Scientist: One leucine on a helix of this Clostridia Holliday junction resolvase sits amid a cluster of our minibinder's hydrophobic side chains.

The target is MRKADGPRFEREFKAKMKKKYYTRRLPTLRTGYAGLSQPADFILVGDNFNYVEVKETARDRFSISTLQQYPEIVEFLEYKERVQSLIGCEMNYWLIVRFIDRCVCAISNEDILKLKAEKRTLRCNTPEAVVFETIEDLREGDLF

The starting binder is MEFDLNDKDDKKQFKKFLKNLKKEFGISEEAYDRFMKAVKKFSTLTSKEIERALIQLKILFEL

Predicted complex (target, then binder):
Amino acid sequence: MRKADGPRFEREFKAKMKKKYYTRRLPTLRTGYAGLSQPADFILVGDNFNYVEVKETARDRFSISTLQQYPEIVEFLEYKERVQSLIGCEMNYWLIVRFIDRCVCAISNEDILKLKAEKRTLRCNTPEAVVFETIEDLREGDLF
Amino acid sequence: MEFDLNDKDDKKQFKKFLKNLKKEFGISEEAYDRFMKAVKKFSTLTSKEIERALIQLKILFEL
């Protein structure tokens, strides 16, 4: 059984997604009162502007409570509608978890908060999630 | 900080804030113009909303 490796998975994910989408890491800005917390480490741009967080685990479940950036996700949902109106493009936040030897699971926006509020873990059978066998299937799935 | 775009003094401060951000973030004229057109739909904007939108527009116009 292969062990999870977050940095390696992130590099693999980005390399595969670059074949169809614009990807980059977000710059970190350190201005005094103008500094911003970002909800994710990188973006994917397709039809939409997507903040993306990727995780890999050997377990059959992923707990939302382990997301360090959860407060930033909540803040994102508060500003999403107004900011997407300013930029003229739909904005989304995606949590993507590869469950090693099981599936690749994608869940977005308010559904992430729903799982947390209901004290449920993300699994391959989570009804709110979109589930794929591979990263390549996810890339072609029209989510972005 | 929140700007009331119907208030003369707030609108003045808003424009000053925008000029500083455009310079600081290296926002292209095209991205800036797109932002200014969108602003017309709003009566208020917070400094965080402005900064987020400008950074994202900068990225979108680099594509």

Colleague: That leucine is L86. All structures here are computed, and every effect on binding comes from scoring them, not from an experiment. Changed positions are the binder's, and the residues they touch are the target's.

Scientist: Take E to Y at position 51 and R to I at position 52, in the third helix. E51 touches L36; R52 touches L36, Y79 and V83, hydrogen-bonds to S37 and Y79, and pairs with E75.

Colleague: The variant is predicted to strengthen binding and becomes the parent, the design to beat. The new tyrosine lies across L29, L36, S37 and Q38, while I52 meets Q38, Y79 and V83. Added nonpolar contact may outweigh the lost polar bonds, though neither change can be credited alone.

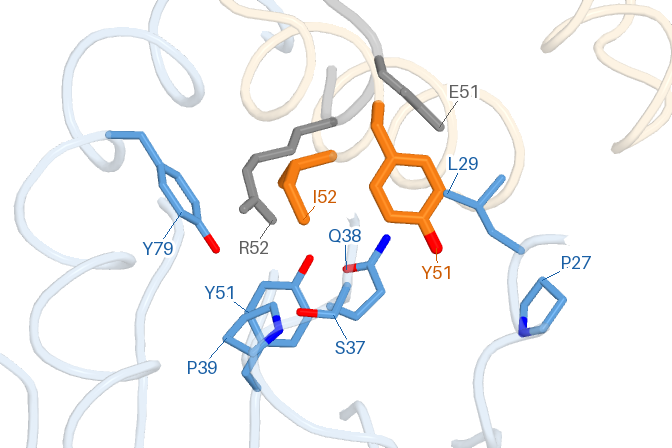
E to Y at position 51 and R to I at position 52 near target L29, Q38 and Y79, with old side chains gray, new ones orange and target residues blue. In every panel, a dashed line is a polar contact in that particular model; the text follows the consensus of the predictions, so the two can differ.

Scientist: What about F to Y at position 17, F to I at position 35 and A to W at position 53? F17 touches Y33 and L36; the others touch L86.

Colleague: It ranks far worse, with no reliably placed complex. Tryptophan might overcrowd L86, but no contacts are available to check that.

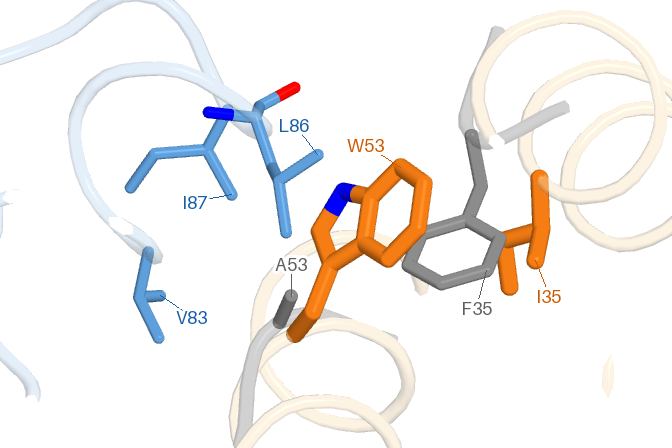
F to I at position 35 and A to W at position 53, near target L86.

Scientist: Also against L86: F to L at position 35, A to M at position 38 and L to W at position 45?

Colleague: That is predicted to be strongly deleterious. M38 and W45 reach L86, but L35 only grazes it, and the binder's F42 and A53 lose it. The resized side chains probably spoil a close fit.

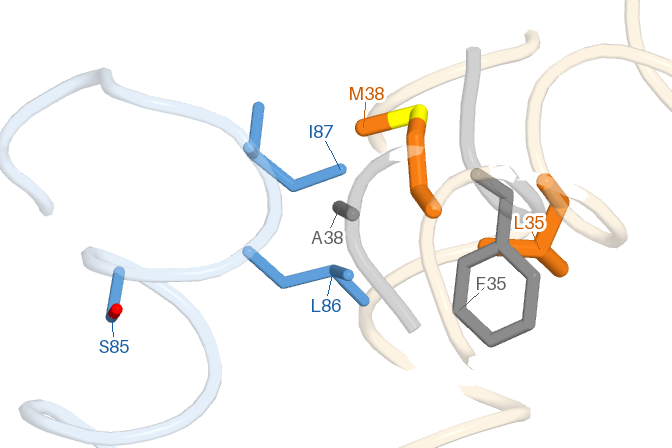
F to L at position 35 and A to M at position 38, near target L86 and I87.

Scientist: Consider E to D at position 49 with I to Y at position 52. E49 touches V83 and forms a salt bridge with R82; I52 touches Q38, Y79 and V83.

Colleague: Binding is predicted to weaken greatly. D49 keeps the bridge, while Y52 bonds to the S37 backbone but leaves Q38 and Y79. The ring may be too bulky there.

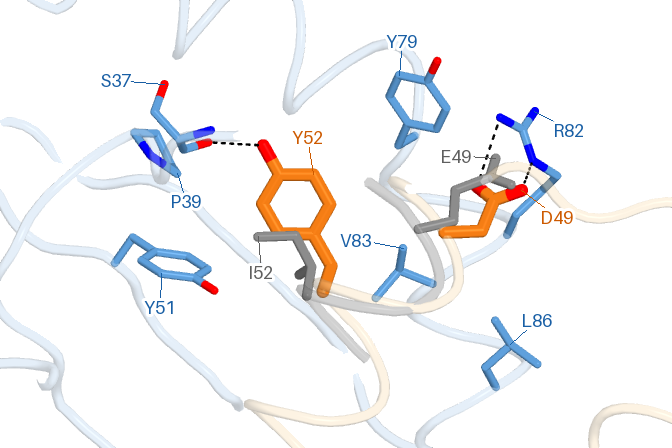
E to D at position 49 and I to Y at position 52, near target S37, Y79 and R82.

Scientist: And E to K at position 24, K to A at position 48 and Q to A at position 56? E24 bonds to the R30 backbone. K48 touches L36 and Y79 and bonds to S37 and E75. Q56 touches F49, I87 and M91 and bonds to target Y51.

Colleague: The set is predicted to be neutral, so the parent stays. K24 meets Y33, A48 retains only Y79, and A56 keeps F49 and I87. Either the lost bonds matter little or gains offset them.

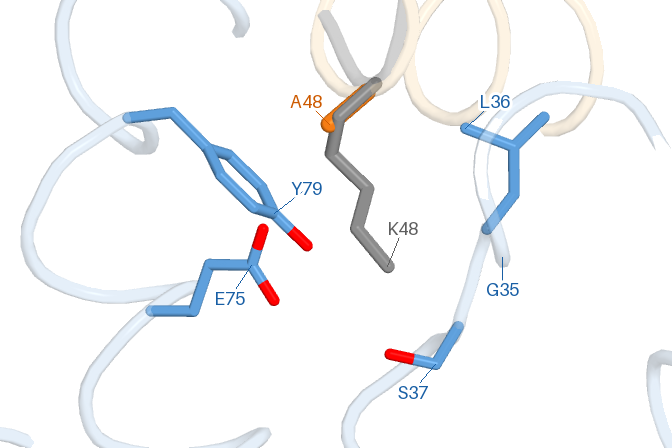
K to A at position 48, near target S37, E75 and Y79.

Scientist: Suppose S to T at position 47, I to L at position 52 and L to I at position 60. S47 touches L36, I52 touches Q38, Y79 and V83, and L60 touches F49.

Colleague: These are predicted to be harmless, without displacing the parent. T47 skims L36, L52 loses V83, and I60 adds I87. Similar size and chemistry plausibly preserve the fit.

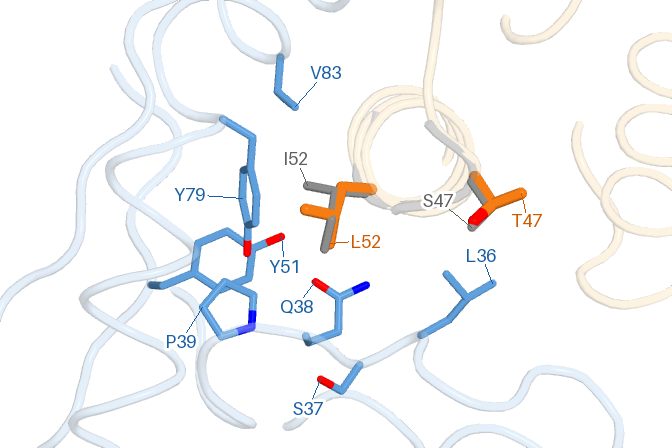
S to T at position 47 and I to L at position 52, near target L36 and Y79.

Scientist: How about F to L at position 17, A to K at position 38 and F to E at position 42? F17 touches Y33 and L36, A38 touches L86, and F42 touches R82 and L86.

Colleague: The variant is far inferior by the score. L17 loses L36, and E42 pairs with R82 but abandons L86, which K38 touches. Replacing nonpolar cover on that leucine with charges is probably costly.

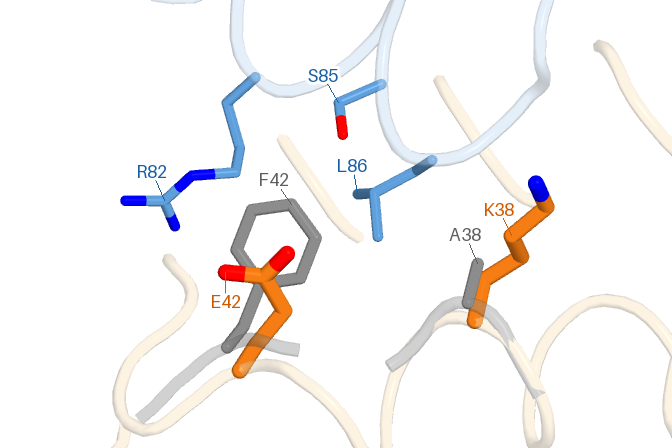
A to K at position 38 and F to E at position 42, near target R82 and L86.

Scientist: Then E to W at position 24, K to W at position 48 and I to Q at position 52? E24 contacts R30, K48 bonds to S37 and E75, and I52 touches Q38, Y79 and V83.

Colleague: Together they are predicted to be very harmful. W24 meets Y33, W48 lies against E75 and Y79 without the salt bridge, and Q52 bonds to target Y51. That bond may poorly repay putting an amide beside hydrophobic V83.

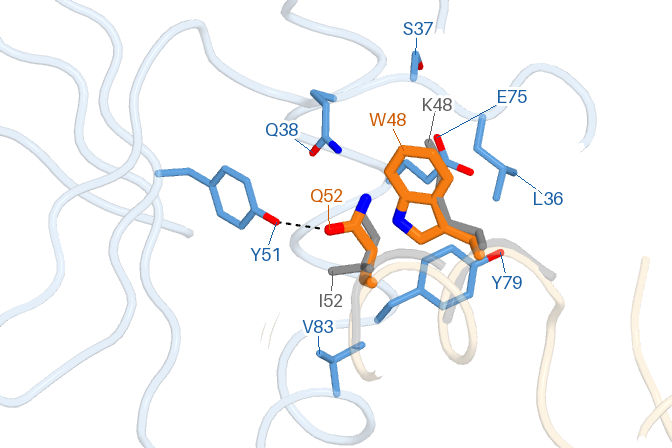
K to W at position 48 and I to Q at position 52, near target Y51, E75 and V83.

Scientist: Take F to E at position 17, which touches Y33 and L36, with E to F at position 49, which pairs with R82.

Colleague: The pair ranks much worse. E17 hardly reaches Y33; the binder's new F49 touches R82, V83 and L86 but cannot form a salt bridge. Both sites seem to get mismatched chemistry.

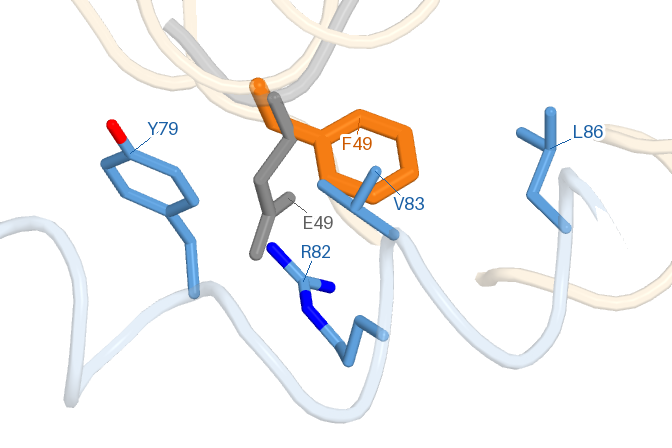
E to F at position 49, near target R82, V83 and L86.

Scientist: What of N to D at position 20, which grazes Y33, and E to D at position 49, R82's partner?

Colleague: The prediction is neutral, and the parent stands. D20 hydrogen-bonds to Y33, and D49 still pairs with R82. Aspartate looks tolerable at 49, pointing to Y52 as the likelier problem earlier.

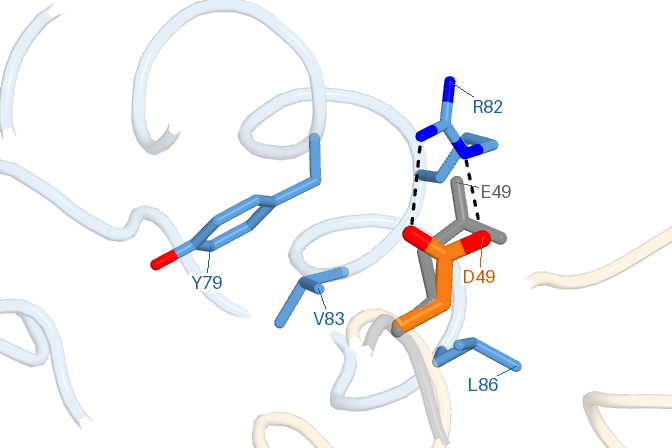
E to D at position 49, near target R82 and V83.

Scientist: Consider F to L at position 25, Y to F at position 51 and I to L at position 59. F25 touches P27, T28 and L29; binder Y51 touches L29 and L36 through Q38; I59 touches Y22, R24, I43 and F49.

Colleague: It is much inferior by the score, and the binder's placement becomes uncertain. No contacts explain why such conservative changes cost so much.

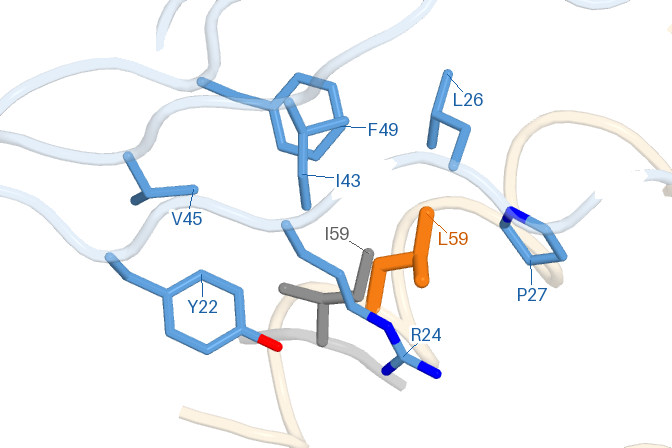
I to L at position 59, near target Y22, I43 and F49.

Scientist: And K to R at position 16, E to K at position 24 and Q to A at position 56? K16 has no lasting contact, E24 bonds to R30, and Q56 touches F49, I87 and M91 and bonds to target Y51.

Colleague: This is predicted to be beneficial, and all its changes pass into the new parent. R16 makes no steady contact, K24 meets Y33, and A56 keeps F49 and I87. I52 gains M91 and L60 gains I87, perhaps because alanine allows closer seating. The earlier neutral variant shared the changes at 24 and 56 but lost K48, suggesting that lysine helps, although R16 also differs.

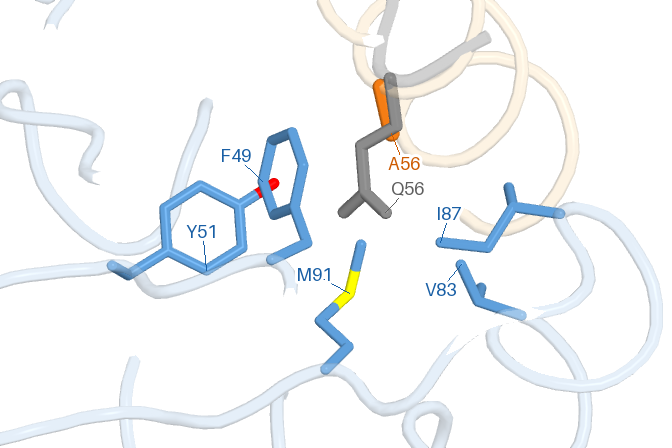
Q to A at position 56, near target F49, I87 and M91.

Scientist: From there, R to V at position 34, T to W at position 44 and A to L at position 56? R34 bonds to the backbone of L86 and I87, T44 bonds through its backbone to R82, and A56 touches F49 and I87.

Colleague: They are predicted to weaken binding. V34 loses its contacts, W44 keeps the backbone bond, and L56 reaches M91 while I52 loses M91 and V83. Missing arginine bonds or crowding could be responsible.

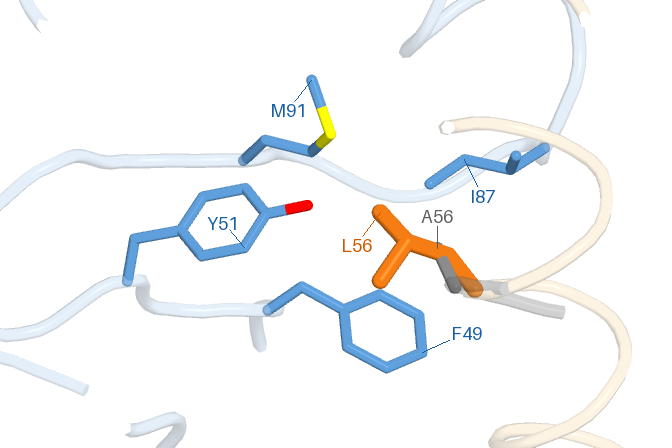
A to L at position 56, near target F49, I87 and M91.

Scientist: What about A to I at position 38, against L86, and E to W at position 49, paired with R82?

Colleague: That ranks far worse. I38 touches L86, but the binder's F42 and L45 lose it; W49 covers Y79, R82 and V83 without a salt bridge. Bulk probably disrupts the cluster again.

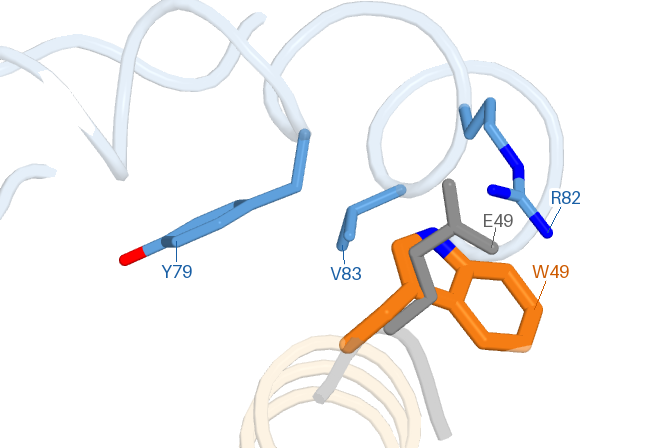
E to W at position 49, near target Y79, R82 and V83.

Scientist: Suppose S to A at position 47, which skims L36, and E to K at position 49, opposite R82.

Colleague: The result is predicted to be deleterious. A47 still skims L36, while K49 brings positive charge close to R82. Repulsion replacing attraction is the likely cause.

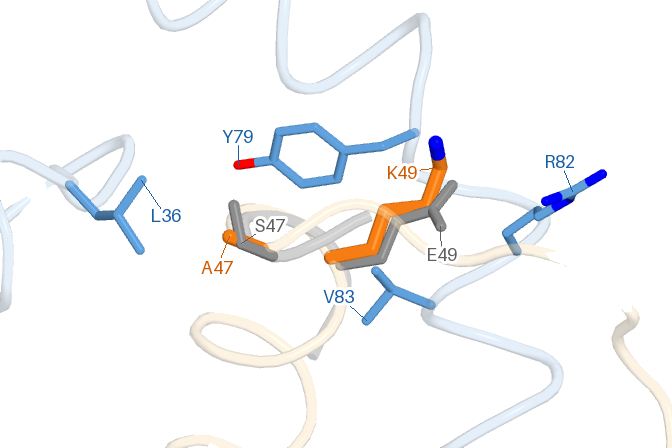
S to A at position 47 and E to K at position 49, near target L36 and R82.

Scientist: Take K to M at position 24, I to L at position 52 and L to W at position 57. K24 touches Y33; I52 touches Q38, Y79, V83 and M91; L57 touches I87.

Colleague: A large weakening is predicted. M24 keeps Y33, L52 loses Y79 and M91, and W57 bonds to the L86 backbone while the binder's R34 loses its bonds there. Since L52 was tolerated before, tryptophan is the stronger suspect.

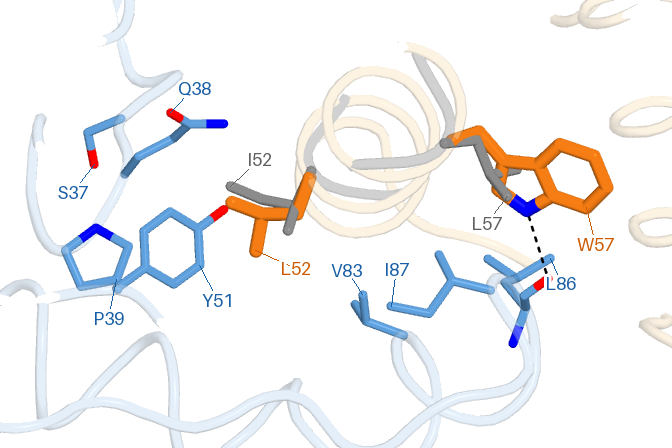
I to L at position 52 and L to W at position 57, near target V83, L86 and I87.

Scientist: How about Y to W at position 51 and L to A at position 60? The tyrosine touches L36, S37 and Q38, and L60 touches F49, I87 and C89.

Colleague: By the score it is far inferior. W51 trades S37 for L29, and A60 no longer reaches the target. Uncovering that hydrophobic patch probably hurts, though the larger ring may too.

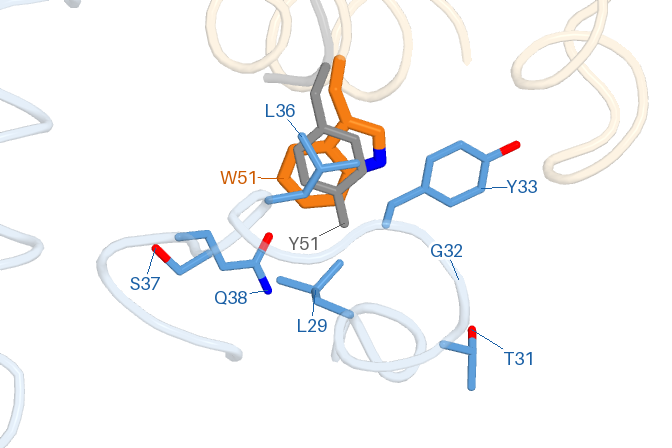
Y to W at position 51, near target L29, L36 and Q38.

Scientist: And I to E at position 59 with L to I at position 63? I59 touches Y22, L26, I43 and F49; L63 touches Y22.

Colleague: It ranks about level, leaving the parent in place. E59 loses F49 but bonds to Y22 and pairs with R24, and I63 adds V45. Polar partners may compensate for the lost packing.

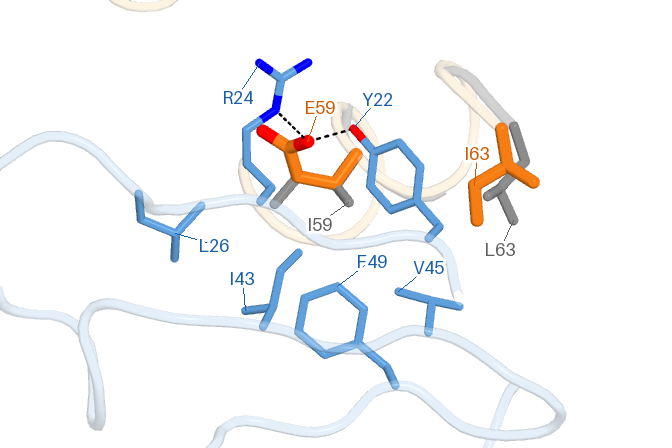
I to E at position 59 and L to I at position 63, near target Y22, R24 and V45.

Scientist: Consider K to R at position 48 and L to P at position 57. K48 touches L36 and Y79 and bonds to S37 and E75; L57 touches I87.

Colleague: This is predicted to be severely harmful, and no dependable arrangement emerges. Proline lacks the backbone hydrogen a helix needs and may break this one, though arginine's effect cannot be separated.

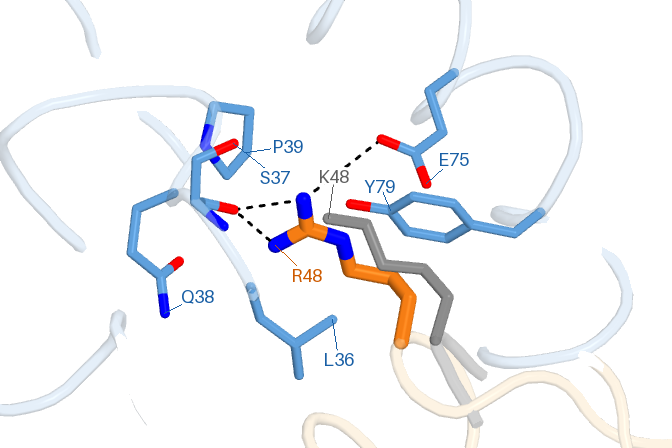
K to R at position 48, near target S37, E75 and Y79.

Scientist: Which design comes out on top?

Colleague: The parent carrying R16, K24, Y51, I52 and A56, which is superior to the start by the score and has a confidently predicted interface.

Its sequence is MEFDLNDKDDKKQFKRFLKNLKKKFGISEEAYDRFMKAVKKFSTLTSKEIYIALIALKILFEL

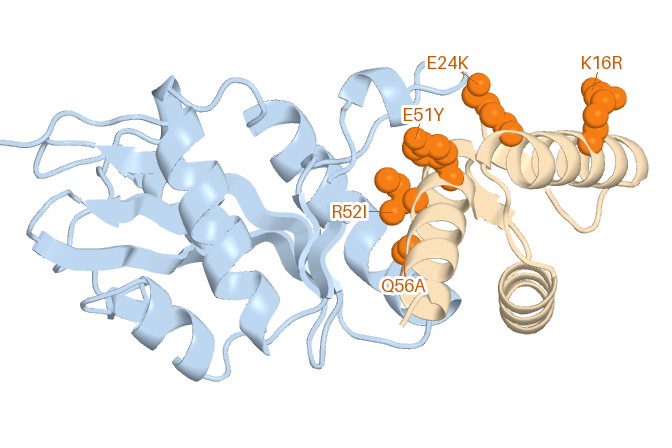
The whole final complex, with the target pale blue, the binder pale orange and side chains differing from the start as orange spheres.

Scientist: So what does this target want?

Colleague: With the caution that changes came in groups, the predictions favor a snug nonpolar cluster around target L86, made of binder F35, F42, L45 and small alanines at 38 and 53. They favor F17 and Y51 against the target's Y33 to Q38 loop, an aliphatic side chain at 52, alanine at 56, and leucine-sized residues at 57 and 60 near target I87. Among polar contacts, they favor an acid at 49 facing R82, and more tentatively K48 facing E75 and R34 bonding to the target backbone. Position 59 appears to accept a charge that has a partner. They disfavor extra bulk or charge around L86, positive charge facing R82, aromatic or polar residues at 52, and proline within the third helix.